# Designing a minibinder against a Mammaliicoccus UPF0358 protein

The starting design is an 84-residue minibinder that meets the UPF0358 protein SAMEA4384403_01712 from Mammaliicoccus with its first helix and part of a β-sheet. All structures and binding outcomes described here are computed, not measured.

Target sequence: MHYDAEICQKAYDQLYNDSEKILQLIKVQMDNLTMPQCPLYEEVLDTQMFGLQKEVDFAVQIGLVDREKGQTLMASLEKELSKLHDAFTNA

Starting binder: RRRRRFLAAARRLESLIRLLREAGAGVEYYEVPVEDENGDVVVRVEVFIDPDGDIIIFEIPDPDATPEQIAEARRRAEEILRSR

Co-folded model of the target and the binder:
Amino acid sequence: MHYDAEICQKAYDQLYNDSEKILQLIKVQMDNLTMPQCPLYEEVLDTQMFGLQKEVDFAVQIGLVDREKGQTLMASLEKELSKLHDAFTNA
Amino acid sequence: RRRRRFLAAARRLESLIRLLREAGAGVEYYEVPVEDENGDVVVRVEVFIDPDGDIIIFEIPDPDATPEQIAEARRRAEEILRSR
Repeated sequence: MHYDAEICQKAYDQLYNDSEKILQLIKVQMDNLTMPQCPLYEEVLDTQMFGLQKEVDFAVQIGLVDREKGQTLMASLEKELSKLHDAFTNA
Repeated sequence: RRRRRFLAAARRLESLIRLLREAGAGVEYYEVPVEDENGDVVVRVEVFIDPDGDIIIFEIPDPDATPEQIAEARRRAEEILRSR
């Protein structure tokens, strides 16, 4: 037991807030599927997903956040990103 | 060179480390960039020492980093730990 519960909760809250910011980016793109897509938007999403994945992996590896909680958080985002990719493919 | 990925990851890790330090967790953190012969960073190794003194090495390689470059980054991290 390395960290008290308050520290662990604060760390999870930070990861959650970070994930919510990325979710908003995905939702904006989903709402604008009929608009011409800026190539930079895909790069922005890719960059943010990479950074968050490393942040979550690190937090889990050092024992700050439960593996299950980290997996749930990333799986939720990956599900929404998959919906976006499917929408582009079917458009 | 896609440095934006490394910066995004590095900033996020630094934010978590800052949170731990502000809480008084007694942690150490070192970042070890490994460069190619042109001076371009191809791997970042994060060396984290938890409050019990356990060492955790976390790698952030460039997607194009070779296994040899990743192995070099690990060796340099181990050298830093040995020289402390």

The site is mostly helical. At one end of the binder's first helix, R2, R5 and R12 form salt bridges with target acids: R2 with E43, R5 with D46, and R12 with D18 and E55. Further along, binder L13 and I17 lie against target F58, and binder L20 reaches target Y3 and L64. From the sheet, binder F48, I56, F58 and I60 cover a stretch of the target running from F50 to I62. Both chains have an F58, so its owner is always stated. Edits always refer to the binder.

## Step 1: I57→D

With I57→D, in the third strand, predicted affinity stays about level. The isoleucine only grazes target Q61, while the aspartate version makes a backbone hydrogen bond to it. Elsewhere, the salt bridge from binder R2 to target E43 disappears. The starting design is kept.

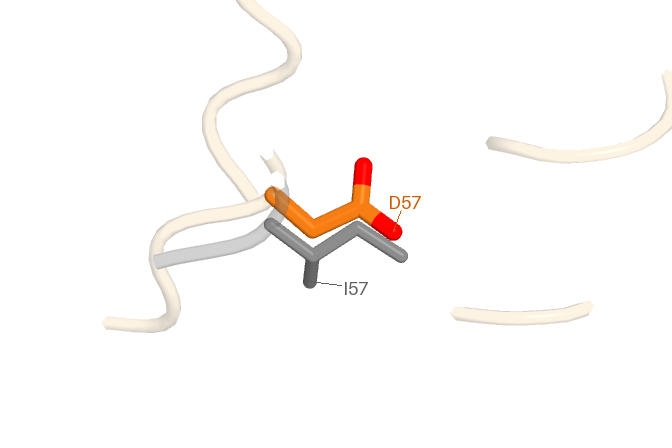
I57→D, with no target residue near enough to draw; close-ups show the old side chain in gray, the new one in orange and target residues in blue. In every panel, a dashed line is a polar contact in that particular model; the text follows the consensus of the predictions, so the two can differ.

## Step 2: D50→N, F58→M, I60→V and P61→A

This combination is expected to bind about as well as the start. Methionine at binder position 58 still meets target F58 but gives up target K54 and D57, and the shorter V60 only brushes target F50. Binder positions 50 and 61 have little contact either way. Binder L16 shifts from target E55 toward target F58 and L64, which may offset the thinner coverage. Nothing is carried forward.

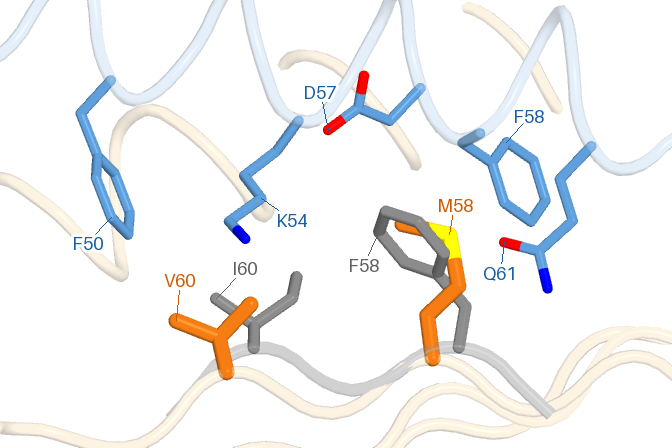
F58→M and I60→V beside target F50, K54, D57, F58 and Q61.

## Step 3: R4→K, R5→N, F48→I and F58→L

Predicted affinity falls sharply with these edits. The binder can no longer be placed reliably, so there are no new contacts to read. The set removes an arginine that pairs with target D46 and both phenylalanines that bear on target F58, but their effects cannot be separated here. The start remains the best design so far.

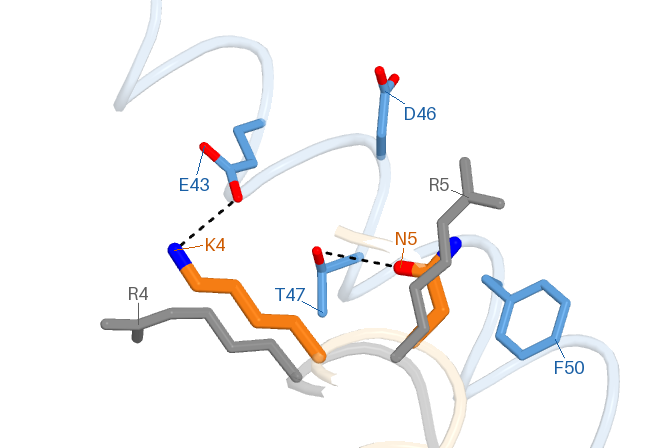
R5→N and R4→K with target E43, D46, T47 and F50.

## Step 4: L19→Q

L19→Q leaves predicted binding essentially unchanged. Glutamine rests against target K10 as leucine does, suggesting that this first-helix position can accommodate a polar side chain of similar length. The edit is not kept.

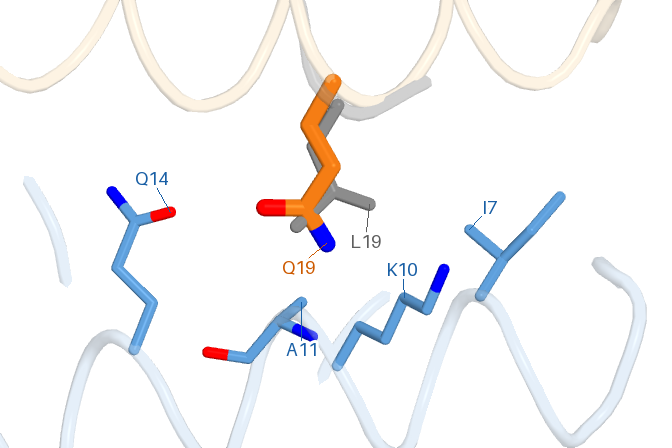
L19→Q among target I7, K10, A11 and Q14.

## Step 5: R2→H, R5→M, R12→M and L13→F

Together these first-helix edits make a poorer predicted binder. Replacing the arginines removes their salt bridges to target E43, D46, D18 and E55. Binder M5 and M12 keep nonpolar contact, and F13 spreads across target K54, E55 and F58. Either the combined loss of charge or the added bulk could be responsible, and the start is retained.

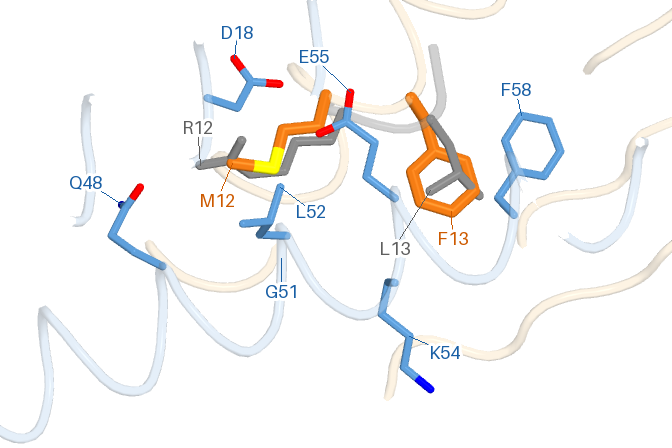
R12→M and L13→F facing target D18, Q48, G51, K54, E55 and F58.

## Step 6: I57→F

Predicted affinity rises with I57→F. The new residue makes a backbone hydrogen bond to target Q61, but so did aspartate in step 1 without benefit, so that bond alone does not explain the gain. Binder L13 adds contact with target E55 and binder L19 with target Q14, while binder R2 loses its salt bridge. Phenylalanine suits β-strands and may help seat the sheet. This becomes the best design so far.

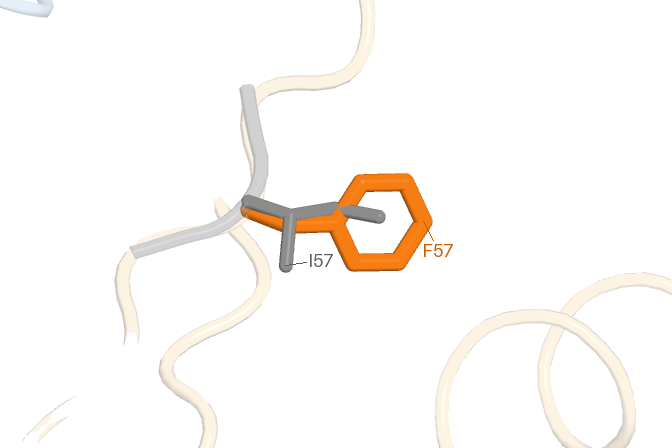
I57→F, with no target residue close enough to be shown.

## Step 7: R12→F, S15→A, I56→Y and F57→H

The resulting design is expected to be a weaker binder than that of step 6. Binder F12 covers target D18, G51, L52 and E55 without arginine's polar bonds. Binder A15 cannot hydrogen-bond to target Q14 as serine does, and H57 loses the backbone bond to target Q61. Binder Y56 keeps isoleucine's partners. Several polar links go at once, so none can be singled out, and the edits are dropped.

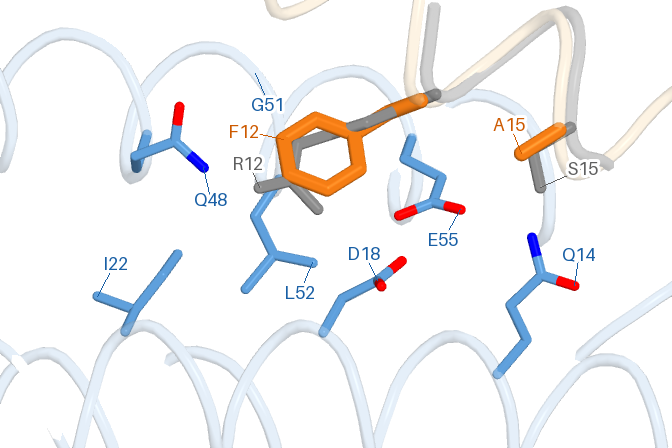
R12→F and S15→A near target Q14, D18, G51, L52 and E55.

## Step 8: R12→Y, L13→M, L20→M and D52→R

Here predicted affinity falls. Binder Y12 preserves the hydrogen bond to target Q48 but not the salt bridges, and M13 keeps target F58 while releasing E55. Binder M20 additionally reaches target I62, and R52, in a loop, meets target M1. The added contacts bring no net benefit, and the cause of the decline is unclear. The step 6 design stands.

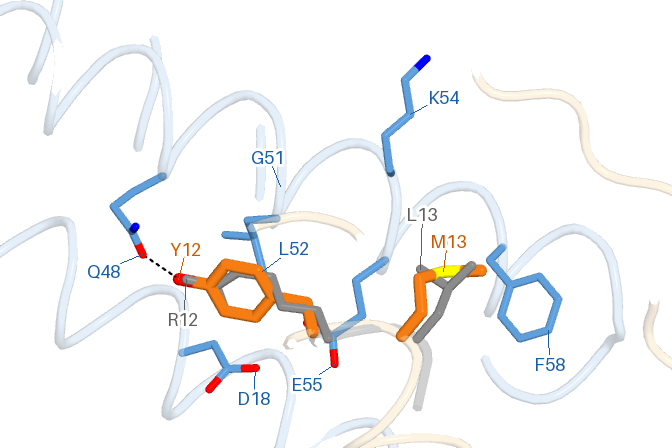
R12→Y and L13→M with target D18, Q48, G51, L52, E55 and F58.

## Step 9: D54→E

D54→E makes no appreciable difference to predicted affinity. Neither acid has a lasting contact with the target from this third-strand position, and the charge is unchanged. Aspartate stays.

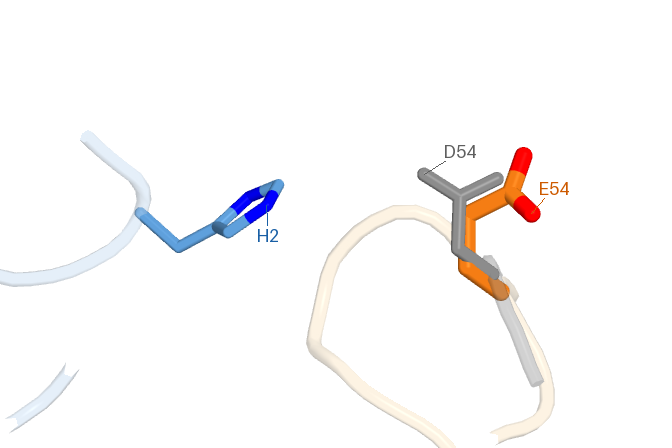
D54→E in the vicinity of target H2.

## Step 10: R12→L

With R12→L alone, the design is about as good a predicted binder as the best design so far. Leucine gives up the salt bridges to target D18 and E55 and the hydrogen bond to Q48, yet still lies over G51 and E55. Glycine leaves a helix face exposed, and covering it may matter more than pairing charges, which costs both partners their water. The edit is not adopted at this step.

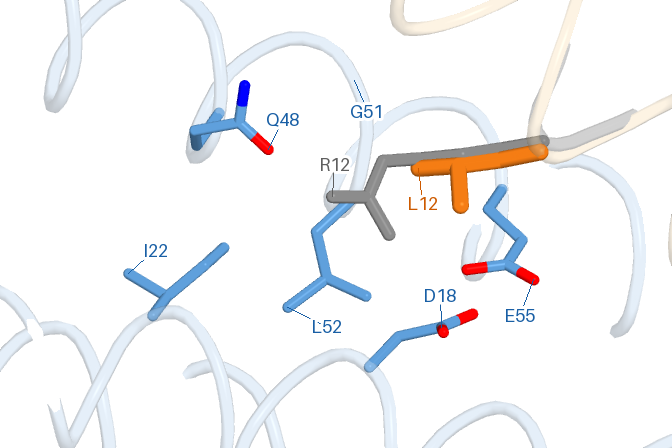
R12→L against target D18, Q48, G51, L52 and E55.

## Step 11: F48→I

F48→I, in the second strand, is expected to give a much weaker binder. Phenylalanine spans target F58 and I62, whereas isoleucine lets go of I62 and touches target M1 instead. The broad ring probably fills this hydrophobic patch in a way the smaller, branched side chain cannot. This edit may also have contributed to the decline in step 3. Binder F48 is retained.

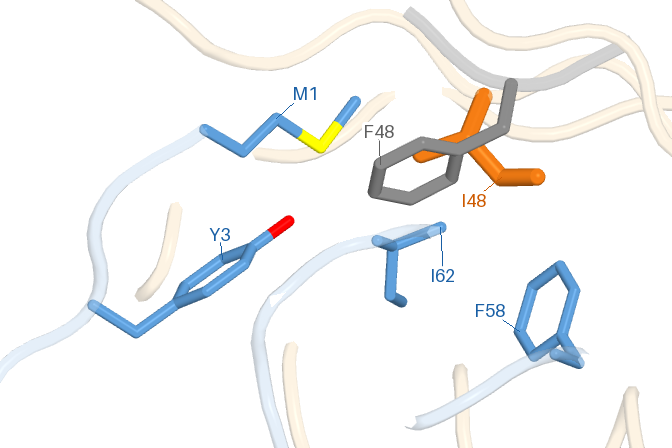
F48→I with target M1, Y3, F58 and I62.

## Step 12: R5→F, R12→L, L19→I and S83→A

These edits produce a better predicted binder. In the step 6 design, binder R5 rests only on target F50; F5 extends over target D46, T47 and F50. Binder L12 covers target D18, G51 and E55, I19 keeps target K10 and Q14, and position 83 stays off the interface. Binder S15 switches its hydrogen bond from target Q14 to E55.

The wider footprint of F5 is a plausible source of the gain, since R12→L alone was neutral, but no variant isolates it. All the edits pass into the new best design so far.

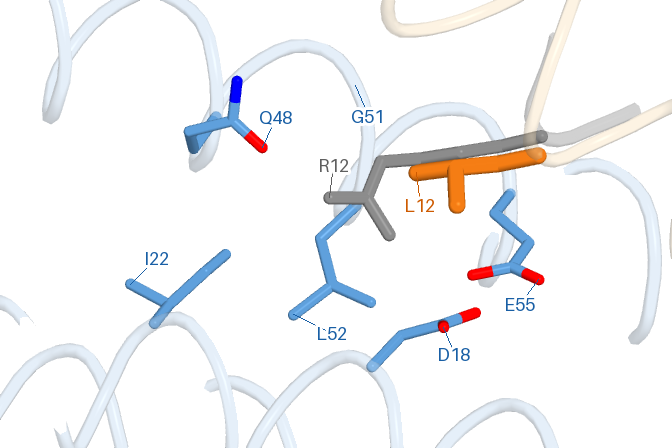
R12→L with target D18, I22, Q48, G51, L52 and E55.

## Step 13: F5→H, L16→A, I19→L and D52→E

Predicted affinity drops steeply, and the model finds no dependable placement for the binder. Before the edits, binder L16 nestles among target A11, Q14, L15, E55 and A59, and alanine would likely leave a cavity there. Histidine also makes binder position 5 more polar. Either could matter, and the whole set is discarded.

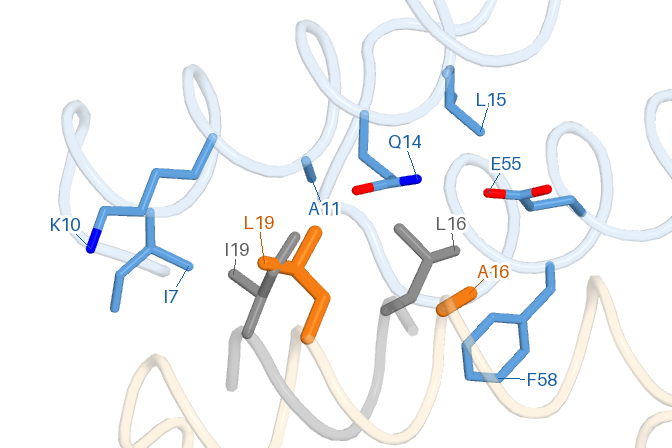
L16→A and I19→L near target K10, A11, Q14, L15 and E55.

## Step 14: I60→A

Trimming the third strand with I60→A gives a far poorer predicted binder. Isoleucine leans on target F50, while alanine misses it and merely skims target K54. The first helix also loses contacts made by binder L13 and S15. Valine was tolerated within step 2, so the position seems to need some branched, nonpolar bulk. Isoleucine stays.

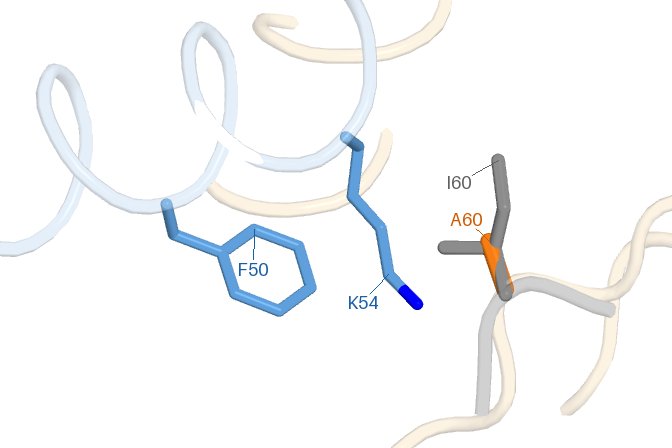
I60→A next to target F50 and K54.

## Step 15: F5→E, L16→F, A23→S and P61→V

This variant is expected to be a much weaker binder than the step 12 design. Binder E5 places a negative charge near target D46 and loses contact with it. Binder F16 reaches further, to target F58 and L64, but binder L13 and S15 both lose target E55, as though the ring were displacing the helix. Binder S23 still meets target I7, and V61 has no stable partner. Repulsion and crowding are both possible, and no edit is kept.

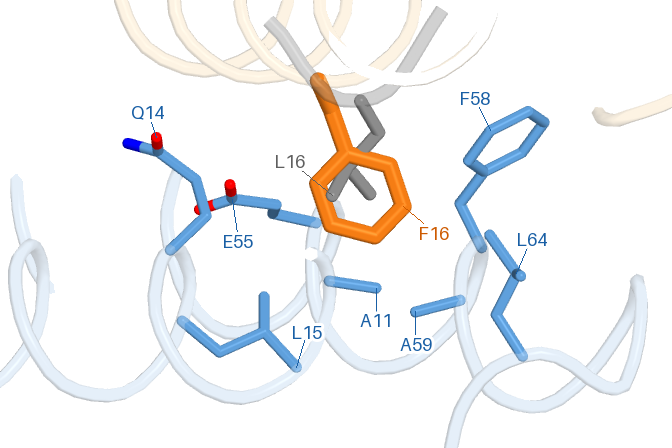
L16→F amid target A11, Q14, L15, E55, F58, A59 and L64.

## Step 16: F58→W

Enlarging binder F58 with F58→W makes predicted affinity fall a long way. Tryptophan keeps target D57 and F58 but trades K54 for Q61, and binder L13, S15 and L16 each lose a contact. Since methionine was tolerated within step 2, the trouble may be a rigid ring system too large to fit without disturbing the neighboring helix. Phenylalanine remains.

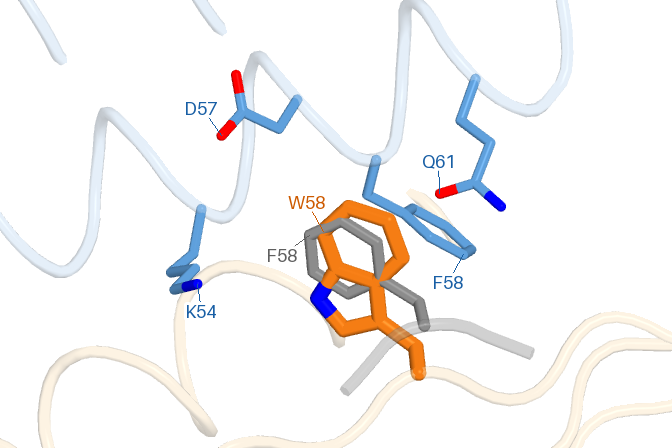
F58→W facing target K54, D57, F58 and Q61.

## Step 17: A9→S

The A9→S design is a poorer predicted binder. Alanine sits against target K54, and serine loses that contact. The start of the helix also settles differently: binder F5 leaves target T47 and F50, and binder F6 takes its place. A hydroxyl may suit this close approach less well than a methyl group, and serine is a weaker helix former. The edit is set aside.

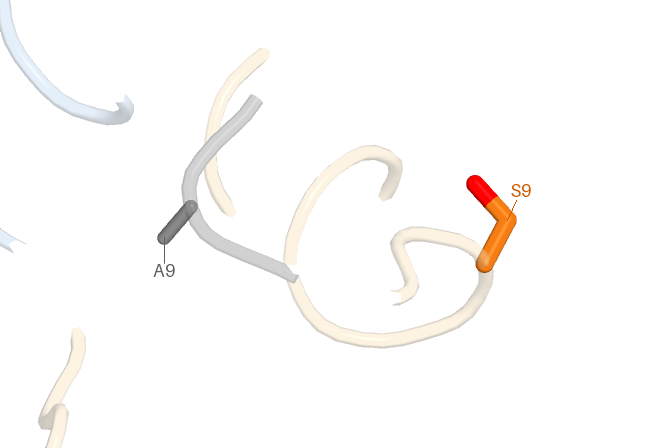
A9→S, with the old binder laid onto the new pose and no target residue near enough to draw.

## Step 18: L12→R, L13→Y, F58→S and I60→V

Predicted affinity is far lower with this set. Binder R12 regains its salt bridges to target D18 and E55, and V60 holds on to target F50. However, binder Y13 loses target E55, and S58 abandons target D57 and F58, scarcely reaching K54. Uncovering the target's aromatic patch is a likely cost, though it is not tested alone, and the restored charge pairs do not compensate. The best design so far is unchanged.

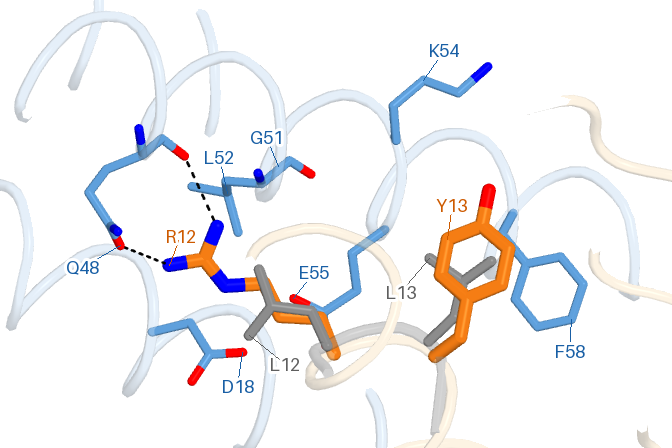
L12→R and L13→Y with target D18, Q48, G51, K54, E55 and F58.

## Step 19: I17→M

I17→M is expected to yield a weaker binder. Both side chains meet target F58, and the contacts elsewhere shift only modestly, so they do not clearly explain the result. The more flexible methionine may simply fit the ring less snugly. Isoleucine is kept.

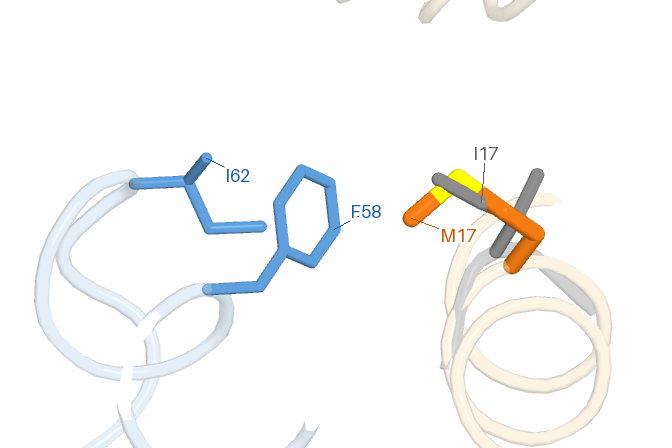
I17→M beside target F58 and I62.

## What this target wants from a binder

The best design overall comes from step 12 and carries R5→F, R12→L, L19→I, I57→F and S83→A. It is a far better predicted binder than the start, with a confidently modelled interface.

Final binder: RRRRFFLAAARLLESLIRILREAGAGVEYYEVPVEDENGDVVVRVEVFIDPDGDIIFFEIPDPDATPEQIAEARRRAEEILRAR

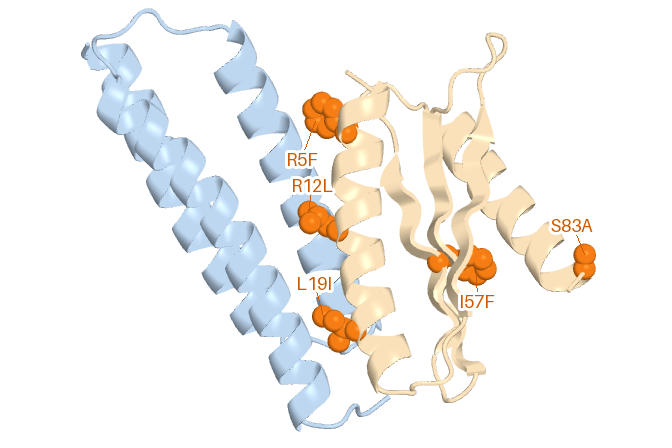
The whole final complex, with the target in pale blue, the binder in pale orange and side chains that differ from the start as orange spheres.

The predictions favor closely fitted nonpolar coverage of the target helix bearing F50, K54, F58 and I62. Target F58 is the hub, surrounded by binder L13, I17, Y29, F48 and F58. Single edits support phenylalanine at binder positions 48 and 58, isoleucine at 17, alanine at 9, and branched bulk at 60 against target F50. Phenylalanine is also favored at binder position 57, for less obvious reasons.

Evidence from combined edits points to an aromatic ring at binder position 5, over target T47 and F50, and leucine at 16, between the target's helices. Despite the nearby acids, salt bridges appear optional: leucine serves about as well as arginine at binder position 12. Binder position 19 accepts a polar residue, and 54 takes either acid.

The predictions argue against shrinking binder F48 or I60, enlarging binder F58 to tryptophan, adding a hydroxyl at 9 or using methionine at 17. Less certainly, they discourage an acid at binder position 5, serine at 58, and either alanine or phenylalanine at 16. Throughout, side chains of the appropriate size and shape fare better in the model than those that simply reach more of the target.